Substitutions in an antibody Fv modelled against an Lrp/AsnC family regulator

The target was an Lrp/AsnC family transcriptional regulator from Acidimicrobiia, possibly a single domain of it, and the binder was an antibody Fv. All structures and binding outcomes came from computational prediction, and none was measured experimentally. Residues were numbered sequentially along each chain, not by an antibody convention.

Target sequence: MSTIDDTDREIIRHLQADGRMPYSQLGPLVGLSDAAARQRVNRLTAEGVIDIVAVTDPVKLGLGFQALLGISVADDARKIAIELGALPDCVYVVMTAGRYDLIVEVVCQDTPAFVGLSNSIRTMDGIETVDLMPYLGITKQTYDWGVG

Starting design: VH: QVQLVQSGAEVKKPGSSVKVSCKASGGSISLSPVSWVRQAPGQGLEWMGWIIAFFDYTNYAQKFQGRVIITADESSNTAYMELNSLKSEDTAVYYCAKEGPVTSSDGTEGNTGAIGIWGQGTMVTVSS VL: DIVLTQTPLSLPVSLGDQASISCRSSQSLLDKFKTNYVHWYLQKPGQSPKLLIYKAKRRASGVPDRFSGSGSGTDFTLKISRVEAEDLGVYFCSQMSEDLPITFGAGTKLELK

This is the structural model for those sequences.
């Protein structure tokens, strides 16, 4: 993994504000030519430092139900995490230490879909508990981690 | 540790209604299903429906659709089952019941879809 | 609706006998992402049902190891290796899949000869 320099950090800051910024605009802002800026962005993308994607509002796409699930397992948590990750409505699946073995974020269209999904998860082999934490509101949700 | 305590026995005439209460203690009924199951004398168990109180979300067995109303009051931690247009064949013990938590023999706690907690039952007798 | 068929409906035994109760589902309880199971309950006279076995084979706390469950798909079995007096009563299987409604078998009465 290559070292991230100060110019890379400035590029990332500008792209976090406008992911479609043209290189003809980005280059001058960070002291680079268009070609040099492009090469840096390509490298940052290829190394997985950044990923430029569309971010959606689930509510405006008709996915108005979001919840966190706290899961305890009797068996191999790694296997179960992979199985949960295959479910399209499970948008975040992590193995944790502490009270739960897995934390899962689900995004689905409505209450009936959520109830169906949670029941389906409860019946999976190896799962012992599924604690439901429906969201009452989201105060902050961001993917722009600070750049240092 | 969750306990379910139901209202007392009732005697009803055909055509009337009954409303049975189920008060939970030691845990909230808000985010897990509370089911209602009945058992006619000498007969098996028959699931009537459930509610998830937080969502006010109910599901009824087809046989009871249109006659049963399951509700909950989160402030009192109480679920209710109302059965209308009573007939003599509705004479039964009515149970409220809920999923877990259950502890397996190796000490692992589970709440994975199995009903593990039952109320004491409420006898409803329908006779003329 | 998923129909659960229990056999036998009555099972006379002597104390110390092995007992075996079958529960057959009208359709498979297996699919790609979930394995739905039968759960087993014992109801003693005048009492609410008590969970014995969940997810076909897991014993609930306080259930003696003489009780064992097995099966998947359509065929499930509860076995009691040596029947004791406290085991007498009516045994029910149940399924509680994501596809409601919840259903129960008709029951098997375990009774002394």
């Amino acid at each position: 993994m290559s070292t991230i320099d100060d110019t890379d950090r400035e590029i990332i800051r500008h792209l976090q504000a406008d992911g479609r910024m043209p290189y003809s605009q980005l280059g001058p802002l960070v002291g680079l030519s268009d070609a040099a800026a492009r090469q840096r962005v390509n490298r940052l993308t290829a190394e997985g430092v950044i990923d430029i994607v569309a971010v959606t509002d689930p509510v405006k796409l008709g996915l108005g139900f979001q919840a966190l699930l706290g899961i305890s397992v009797a068996d191999d948590a790694r296997k179960i995490a992979i199985e949960l990750g295959a479910l399209p409505d499970c948008v975040y699946v992590v193995m944790t230490a502490g009270r739960y073995d897995l934390i899962v974020e689900v995004v689905c269209q409505d209450t009936p879909a959520f109830v169906g999904l949670s029941n389906s998860i409860r019946t999976m082999d190896g799962i012992e508990t599924v604690d439901l934490m429906p969201y009452l509101g989201i105060t902050k949700q961001t993917y722009d981690w600070g750049v240092g | 540790q969750v306990q379910l305590v139901q209202s007392g026995a009732e005697v009803k005439k055909p055509g009337s209604s009954v409303k049975v209460s189920c008060k939970a203690s030691g845990g909230s009924i808000s985010l897990s299903p509370v089911s209602w199951v009945r058992q006619a004398p000498g007969q098996g168990l028959e699931w009537m429906g459930w509610i998830i109180a937080f969502f006010d979300y109910t599901n009824y067995a087809q046989k009871f659709q249109g006659r049963v109303i399951i509700t909950a009051d989160e402030s009192s931690n109480t679920a209710y089952m109302e059965l209308n247009s009573l007939k003599s064949e509705d004479t039964a013990v009515y149970y409220c019941a809920k999923e877990g938590p259950v502890t397996s023999s190796d000490g692992t706690e589970g709440n994975t879809g199995a009903i593990g907690i039952w109320g004491q039952g409420t006898m409803v007798t329908v006779s003329s | 609706d998923i129909v659960l068929t229990q056999t036998p409906l009555s099972l006379p035994v002597s104390l110390g006998d092995q007992a075996s109760i079958s529960c057959r589902s009208s359709q498979s309880l297996l699919d790609k992402f979930k394995t739905n199971y039968v759960h087993w309950y014992l109801q003693k006279p005048g009492q609410s049902p008590k969970l014995l076995i969940y997810k076909a084979k897991r014993r609930a706390s306080g259930v003696p190891d003489r009780f064992s469950g097995s099966g998947s798909g359509t065929d499930f079995t509860l076995k009691i290796s040596r029947v004791e007096a406290e085991d007498l009563g009516v045994y029910f299987c149940s399924q509680m899949s994501e596809d409601l409604p919840i259903t129960f078998g008709a029951g098997t009465k375990l009774e002394l000869k």

The site on the target comprised a helical stretch from Thr111 to Thr123, the following loop through Met124 and Asp125, and a strand from Glu128 to Pro134, with Phe65, Leu87 and Leu136 alongside. Each step was made on, and compared with, the best design so far, called the baseline.

The first step combined light Phe33→Leu and Glu98→Asp. Phe33 had rested against target Leu87, and Glu98 had contacted and hydrogen-bonded to target Ser120. Predicted affinity was essentially unchanged, and the starting design remained the baseline. Leu33 only grazed target Met124, while Asp98 kept the hydrogen bond, suggesting that a shorter acid could serve there.

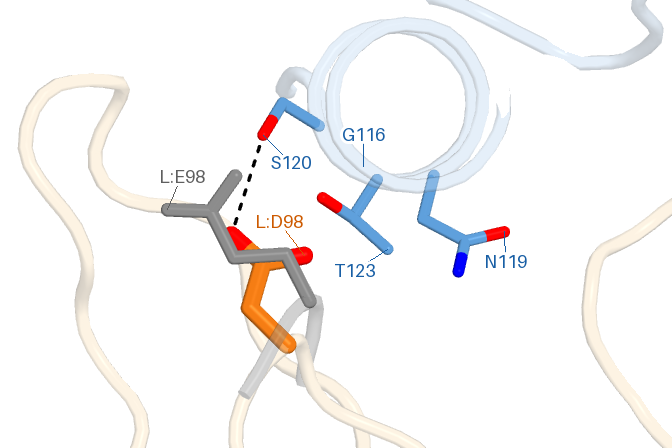
Light Glu98→Asp near target Asn119, Ser120 and Thr123, with the old side chain gray, the new one orange and target residues blue. Here and below, any dashes link polar atoms that lie close in one sampled model; the text follows the consensus of the predictions, so the two can differ.

Step 2 introduced heavy Phe55→Val and Asn111→Tyr. Phe55 had lain against target Phe65, Thr111, Phe114 and Pro134, while Asn111 had touched target Thr129 and formed a main-chain hydrogen bond with Glu128. Predicted affinity decreased sharply, and the pair was discarded. The variant could not be placed reliably. Valine was plausibly too small for that largely hydrophobic patch, although the tyrosine may also have contributed.

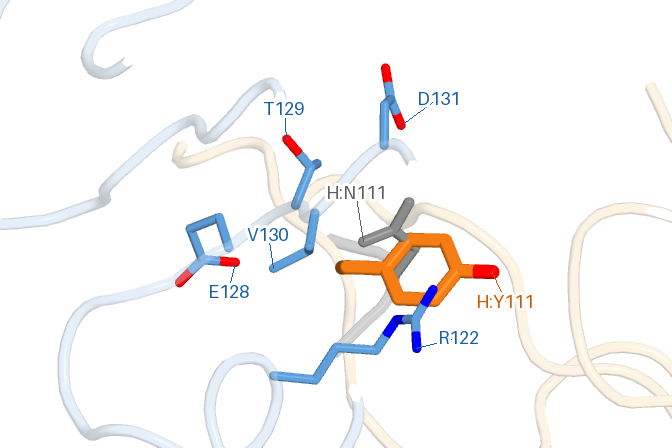
Heavy Asn111→Tyr, laid onto the baseline pose, near target Glu128, Thr129 and Asp131.

Light Asp31→Asn and Thr35→Ser came next. Asp31 had no stable target contact, and Thr35 had only brushed target Thr123. Predicted affinity increased, and this variant became the baseline. Asn31 hydrogen-bonded to Thr123, and Ser35 settled against target Met124 and Asp125, bonding to the backbone of the latter. Light Lys55 also gained contact with Met124. An amide can donate hydrogen bonds where a carboxylate cannot, and the smaller serine may have let the loop approach more closely.

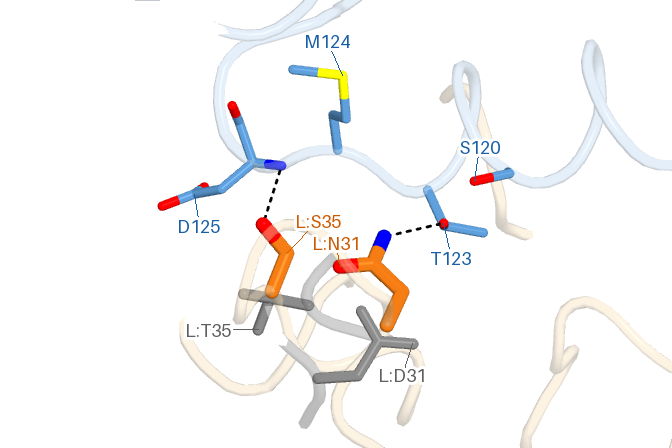
Light Asp31→Asn and Thr35→Ser beside target Thr123, Met124 and Asp125.

Step 4 made heavy Tyr57→Trp, heavy Ser104→His and light Tyr37→Leu. Tyr57 had covered target Thr111, Pro112 and Val115, Ser104 had no lasting contact, and Tyr37 had leaned on target Thr123. The result was a decrease in predicted affinity, so none was kept. Leu37 still touched Thr123 and His104 bonded to target Glu128, but Trp57 lost Thr111, and heavy Thr112 and light Tyr54 lost their hydrogen bonds to Glu128. The larger indole may have fitted the helix less well.

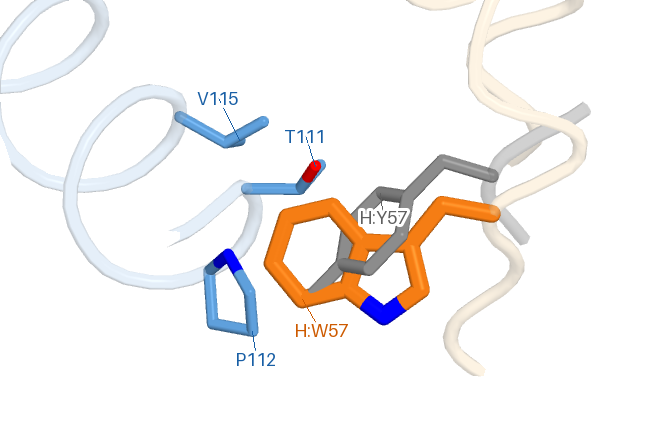
Heavy Tyr57→Trp beside target Thr111, Pro112 and Val115.

In step 5 the light chain received Phe33→Leu, Arg58→Leu and Met96→Val. Phe33 had contacted target Leu87 and Met124, Arg58 had formed salt bridges with target Asp75 and Asp125, and Met96 had grazed target Thr123. Predicted affinity decreased, and the baseline stood. Leu33 retained only Leu87, the other new residues made no stable contact, and light Asn31 lost its bond to Thr123. Since Leu33 had been tolerated in step 1, removing a positive charge beside the target's acids was a reasonable suspect.

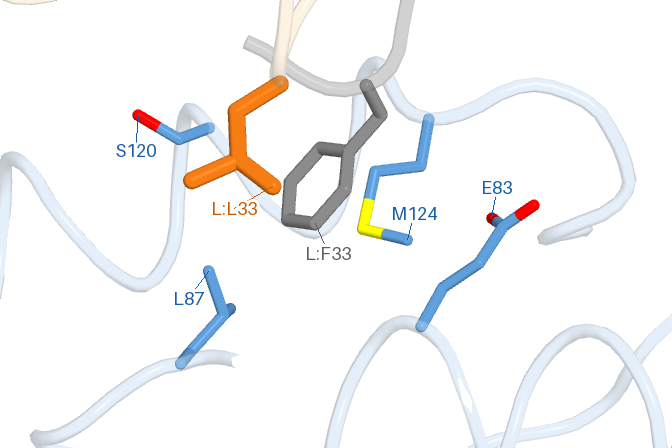
Light Phe33→Leu near target Leu87, Ser120 and Met124.

Step 6 combined heavy Tyr57→Val with light Asn31→Tyr and Arg58→Asp. The old residues had respectively covered target Thr111, Pro112 and Val115, bonded to target Thr123, and paired with target Asp75 and Asp125. A large decrease in predicted affinity ruled the set out. No dependable pose emerged. Lost helix coverage, crowding near Thr123 and repulsion between acids were all possible causes.

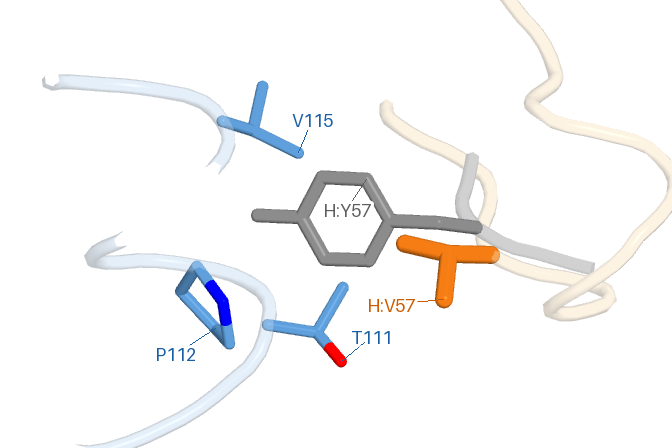
Heavy Tyr57→Val, laid onto the baseline pose, near target Thr111, Pro112 and Val115.

Heavy Leu31→Tyr and Tyr57→Trp followed. Leu31 had sat against target Leu132 and Pro134, and Tyr57 against the start of the target helix. Predicted affinity decreased steeply, and neither was retained. The binding position was again uncertain. Because a Trp57 variant had still docked in step 4, the bulkier, more polar Tyr31 may have added to the loss.

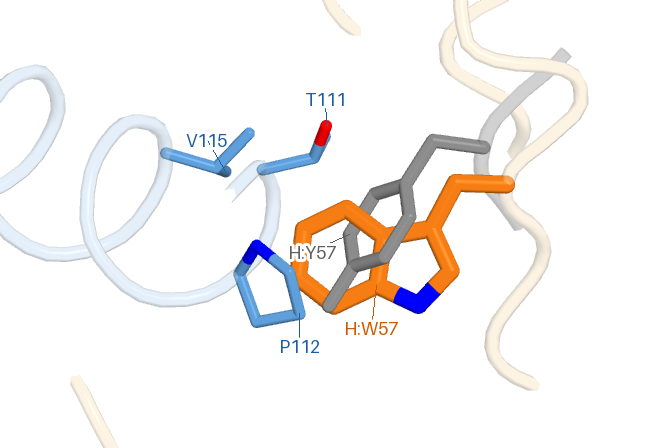
Heavy Tyr57→Trp with target Thr111, Pro112 and Val115.

Step 8 paired heavy Phe55→Trp with the reversion light Asn31→Asp. Phe55 had occupied the patch around target Phe65 and Phe114, and Asn31 had bonded to target Thr123. The variant showed decreased predicted affinity and was set aside. Trp55 kept the same partners, but Asp31 merely brushed Thr123, and light Ser35 lost its packing against target Met124 and Asp125. This was consistent with a preference for the neutral amide, though a cost from tryptophan could not be excluded.

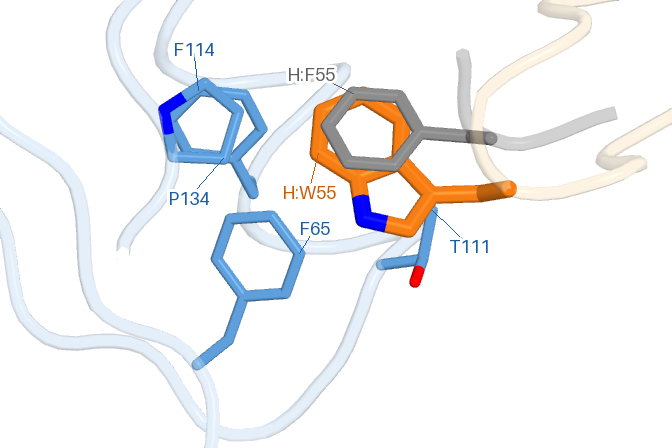
Heavy Phe55→Trp among target Phe65, Thr111, Phe114 and Pro134.

Step 9 introduced heavy Gly110→Ser and light Pro101→Arg. Gly110 had skimmed target Glu128 and Thr129, and Pro101 had no stable contact. Predicted affinity increased, and both entered the baseline. Ser110 hydrogen-bonded to the Glu128 backbone, heavy Asn111 bonded to target Asp131, and light Arg58 formed a salt bridge with Glu128. Heavy Thr112 and light Tyr54 meanwhile lost their bonds to Glu128. Serine probably helped secure CDR-H3 along the target strand, but an indirect effect of Arg101, which stayed clear of the target, remained possible.

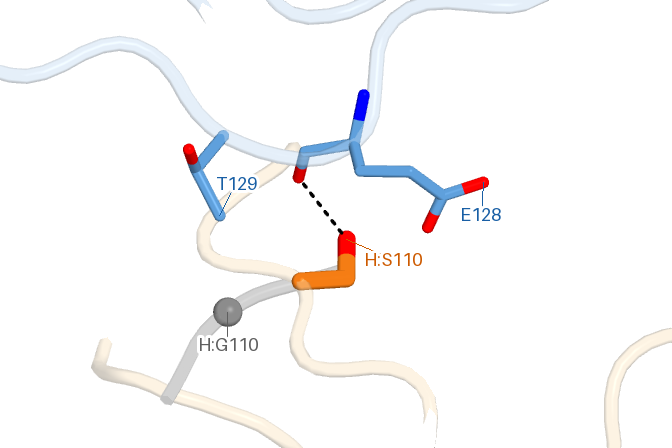
Heavy Gly110→Ser beside target Glu128 and Thr129.

Step 10 comprised heavy Tyr57→Leu, heavy Asn111→Tyr and light Ser35→Thr. Tyr57 had covered target Thr111, Pro112 and Val115. Asn111 had touched target Thr129 and bonded to Glu128, Val130 and Asp131, while Ser35 had bonded to the target Thr123 backbone and touched Met124 and Asp125. Predicted affinity decreased, leaving the baseline as it was. Leu57 lost Thr111, Tyr111 lost the bonds to Val130 and Asp131, and Thr35 kept only its hydrogen bond. Each apparently fitted less closely, and their effects could not be separated.

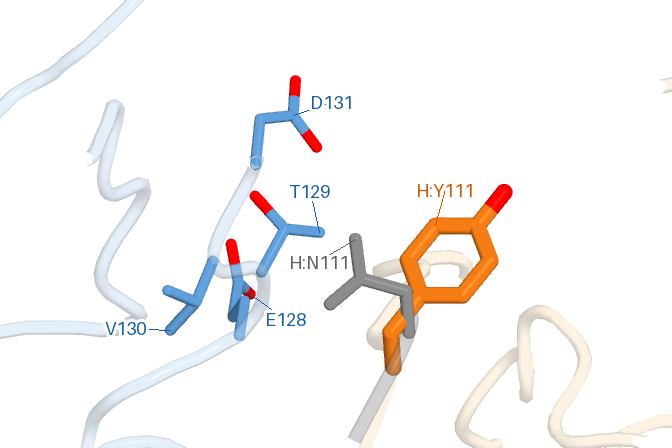
Heavy Asn111→Tyr along target Glu128, Thr129, Val130 and Asp131.

Light Lys32→Ile and Arg58→Lys made up step 11. Lys32 had no persistent contact, whereas Arg58 had paired with target Glu128. There was no appreciable change in predicted affinity, and neither was adopted. Ile32 grazed target Leu87, and Lys58 made no stable contact, which suggested that this particular salt bridge was dispensable.

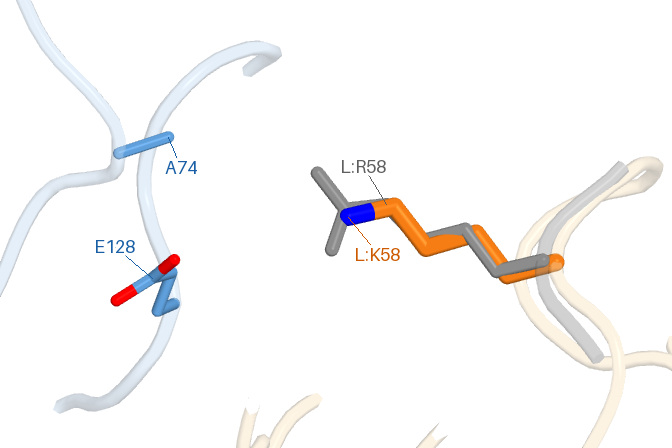
Light Arg58→Lys near target Ala74 and Glu128.

Step 12 made heavy Glu109→Gln with light Asn31→Arg and Met96→Glu. Glu109 had lightly touched target Glu128 and Thr129, Asn31 had bonded to target Thr123, and Met96 had brushed target Asn119. Predicted affinity decreased, and the set was dropped. Gln109 and Glu96 kept the same marginal contacts, while Arg31 lay against Thr123 without a hydrogen bond. Loss of that bond was the most visible explanation, though the altered charges may also have mattered.

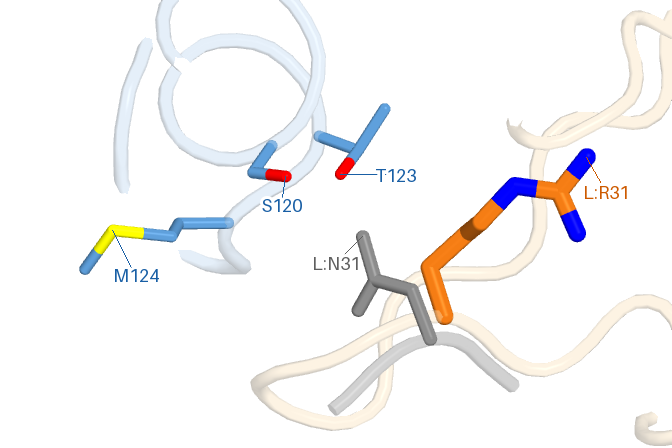
Light Asn31→Arg near target Ser120, Thr123 and Met124.

In step 13, light Val38→Leu accompanied light Arg58→Lys. Val38 had no stable target contact, and Arg58 had formed the salt bridge to target Glu128. Predicted affinity stayed about level, so the baseline was retained. Leu38 remained away from the target, and Lys58 just reached target Asp125. Taken with steps 5, 6 and 11, this hinted that positive charge at light position 58 mattered more than a specific pairing.

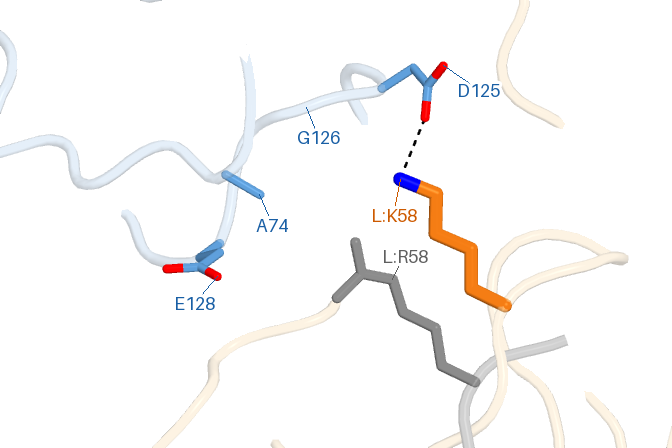
Light Arg58→Lys near target Ala74, Asp125 and Glu128.

Step 14 combined heavy Pro33→Met with light Tyr37→Leu and Val38→Leu, at positions that had no stable target contact in the baseline. Predicted affinity increased, and all three were carried forward. Leu37 met target Thr123, Met33 brushed target Val115, and Leu38 still made no contact. Heavy Leu31 gained target Leu132 and light Lys55 bonded to the Thr123 backbone, although heavy Asn111 lost its bond to target Asp131. Better seating on the helix was a plausible cause, but Leu37 and Leu38 had each appeared earlier in variants that brought no gain, so no single substitution could be credited.

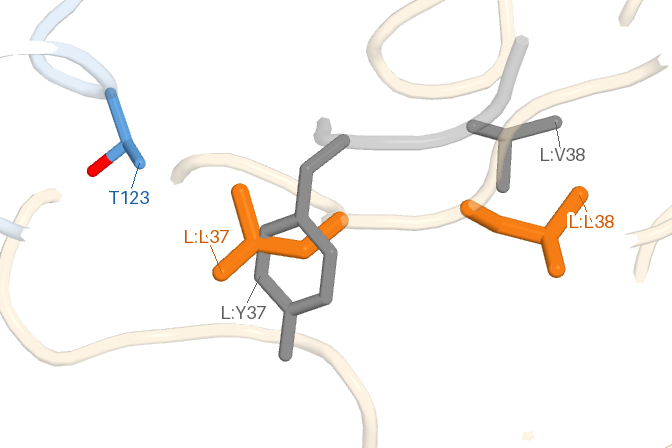
Light Tyr37→Leu and Val38→Leu with target Thr123.

Step 15 introduced heavy Leu31→Thr and Phe55→Val. Leu31 had contacted target Leu132 and Pro134, and Phe55 had spanned target Phe65, Thr111, Phe114, Val115 and Pro134. Predicted affinity decreased greatly, and the pair was rejected. Thr31 only grazed Leu132, and Val55 reached just Phe65 and Thr111. Both shorter side chains had withdrawn from Pro134, probably leaving the hydrophobic surface poorly covered.

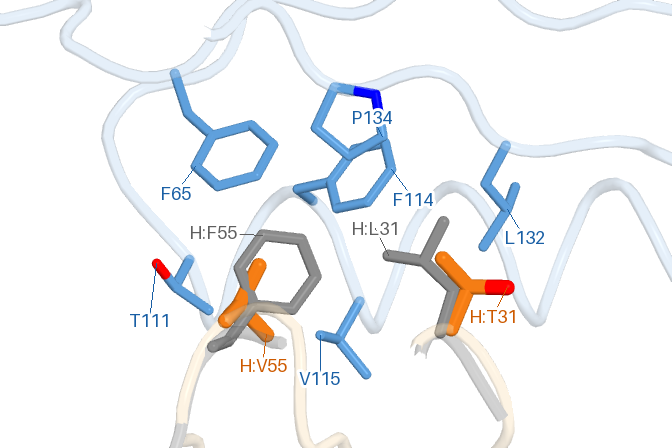
Heavy Phe55→Val and Leu31→Thr near target Phe65, Phe114, Leu132 and Pro134.

Step 16 made heavy Phe54→Ile and Tyr57→Val. Phe54 had rested against target Pro134 and Leu136, and Tyr57 against target Thr111, Pro112 and Val115. The decrease in predicted affinity was large, and the baseline was kept. No reliable complex was obtained, perhaps because smaller branched side chains could not replace the broad ring faces.

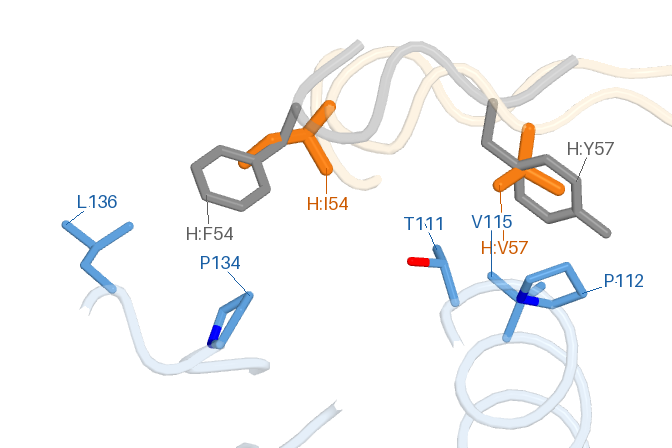
Heavy Phe54→Ile and Tyr57→Val near target Pro112, Val115, Pro134 and Leu136.

The best design was that of step 14, carrying heavy Pro33→Met and Gly110→Ser and light Asp31→Asn, Thr35→Ser, Tyr37→Leu, Val38→Leu and Pro101→Arg. Its predicted affinity was far above that of the starting design, and its modelled interface was of moderate confidence.

Final design: VH: QVQLVQSGAEVKKPGSSVKVSCKASGGSISLSMVSWVRQAPGQGLEWMGWIIAFFDYTNYAQKFQGRVIITADESSNTAYMELNSLKSEDTAVYYCAKEGPVTSSDGTESNTGAIGIWGQGTMVTVSS VL: DIVLTQTPLSLPVSLGDQASISCRSSQSLLNKFKSNLLHWYLQKPGQSPKLLIYKAKRRASGVPDRFSGSGSGTDFTLKISRVEAEDLGVYFCSQMSEDLRITFGAGTKLELK

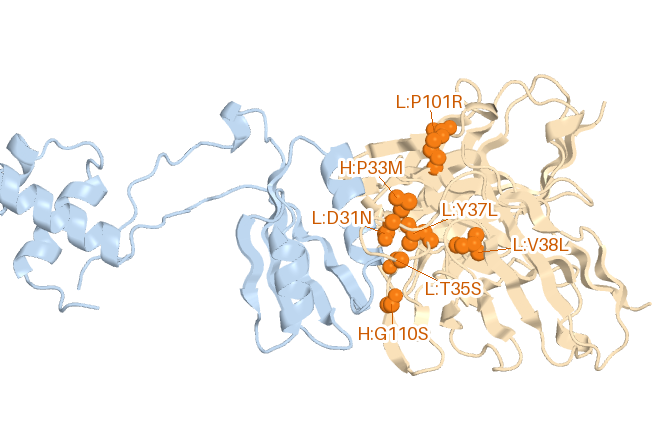
The final complex, with the target pale blue, the binder pale orange and side chains that differ from the start as orange spheres.

Overall, the predictions favored broad hydrophobic coverage by the heavy chain: Leu31 and Phe54 around target Pro134, Phe55 against target Phe65 and Phe114, and Tyr57 over target Thr111, Pro112 and Val115. Along the target strand they favored compact polar residues, heavy Ser110 and Asn111, beside Glu128, while heavy Glu99 paired with target Arg122. Around target Thr123 they favored small neutral hydrogen-bonding residues, light Asn31 and Ser35, with light Leu37 alongside. Positive residues at light positions 55 and 58 suited the acidic surface near target Asp125, with lysine tolerated at 58.

The predictions disfavored variants that shrank the heavy CDR-H2 aromatics or exchanged them for tryptophan, replaced heavy Leu31, put tyrosine at heavy position 111, placed a charged or bulky residue at light position 31, or removed the positive charge at light position 58. Because every step changed several residues, these preferences were inferred from combinations rather than established position by position.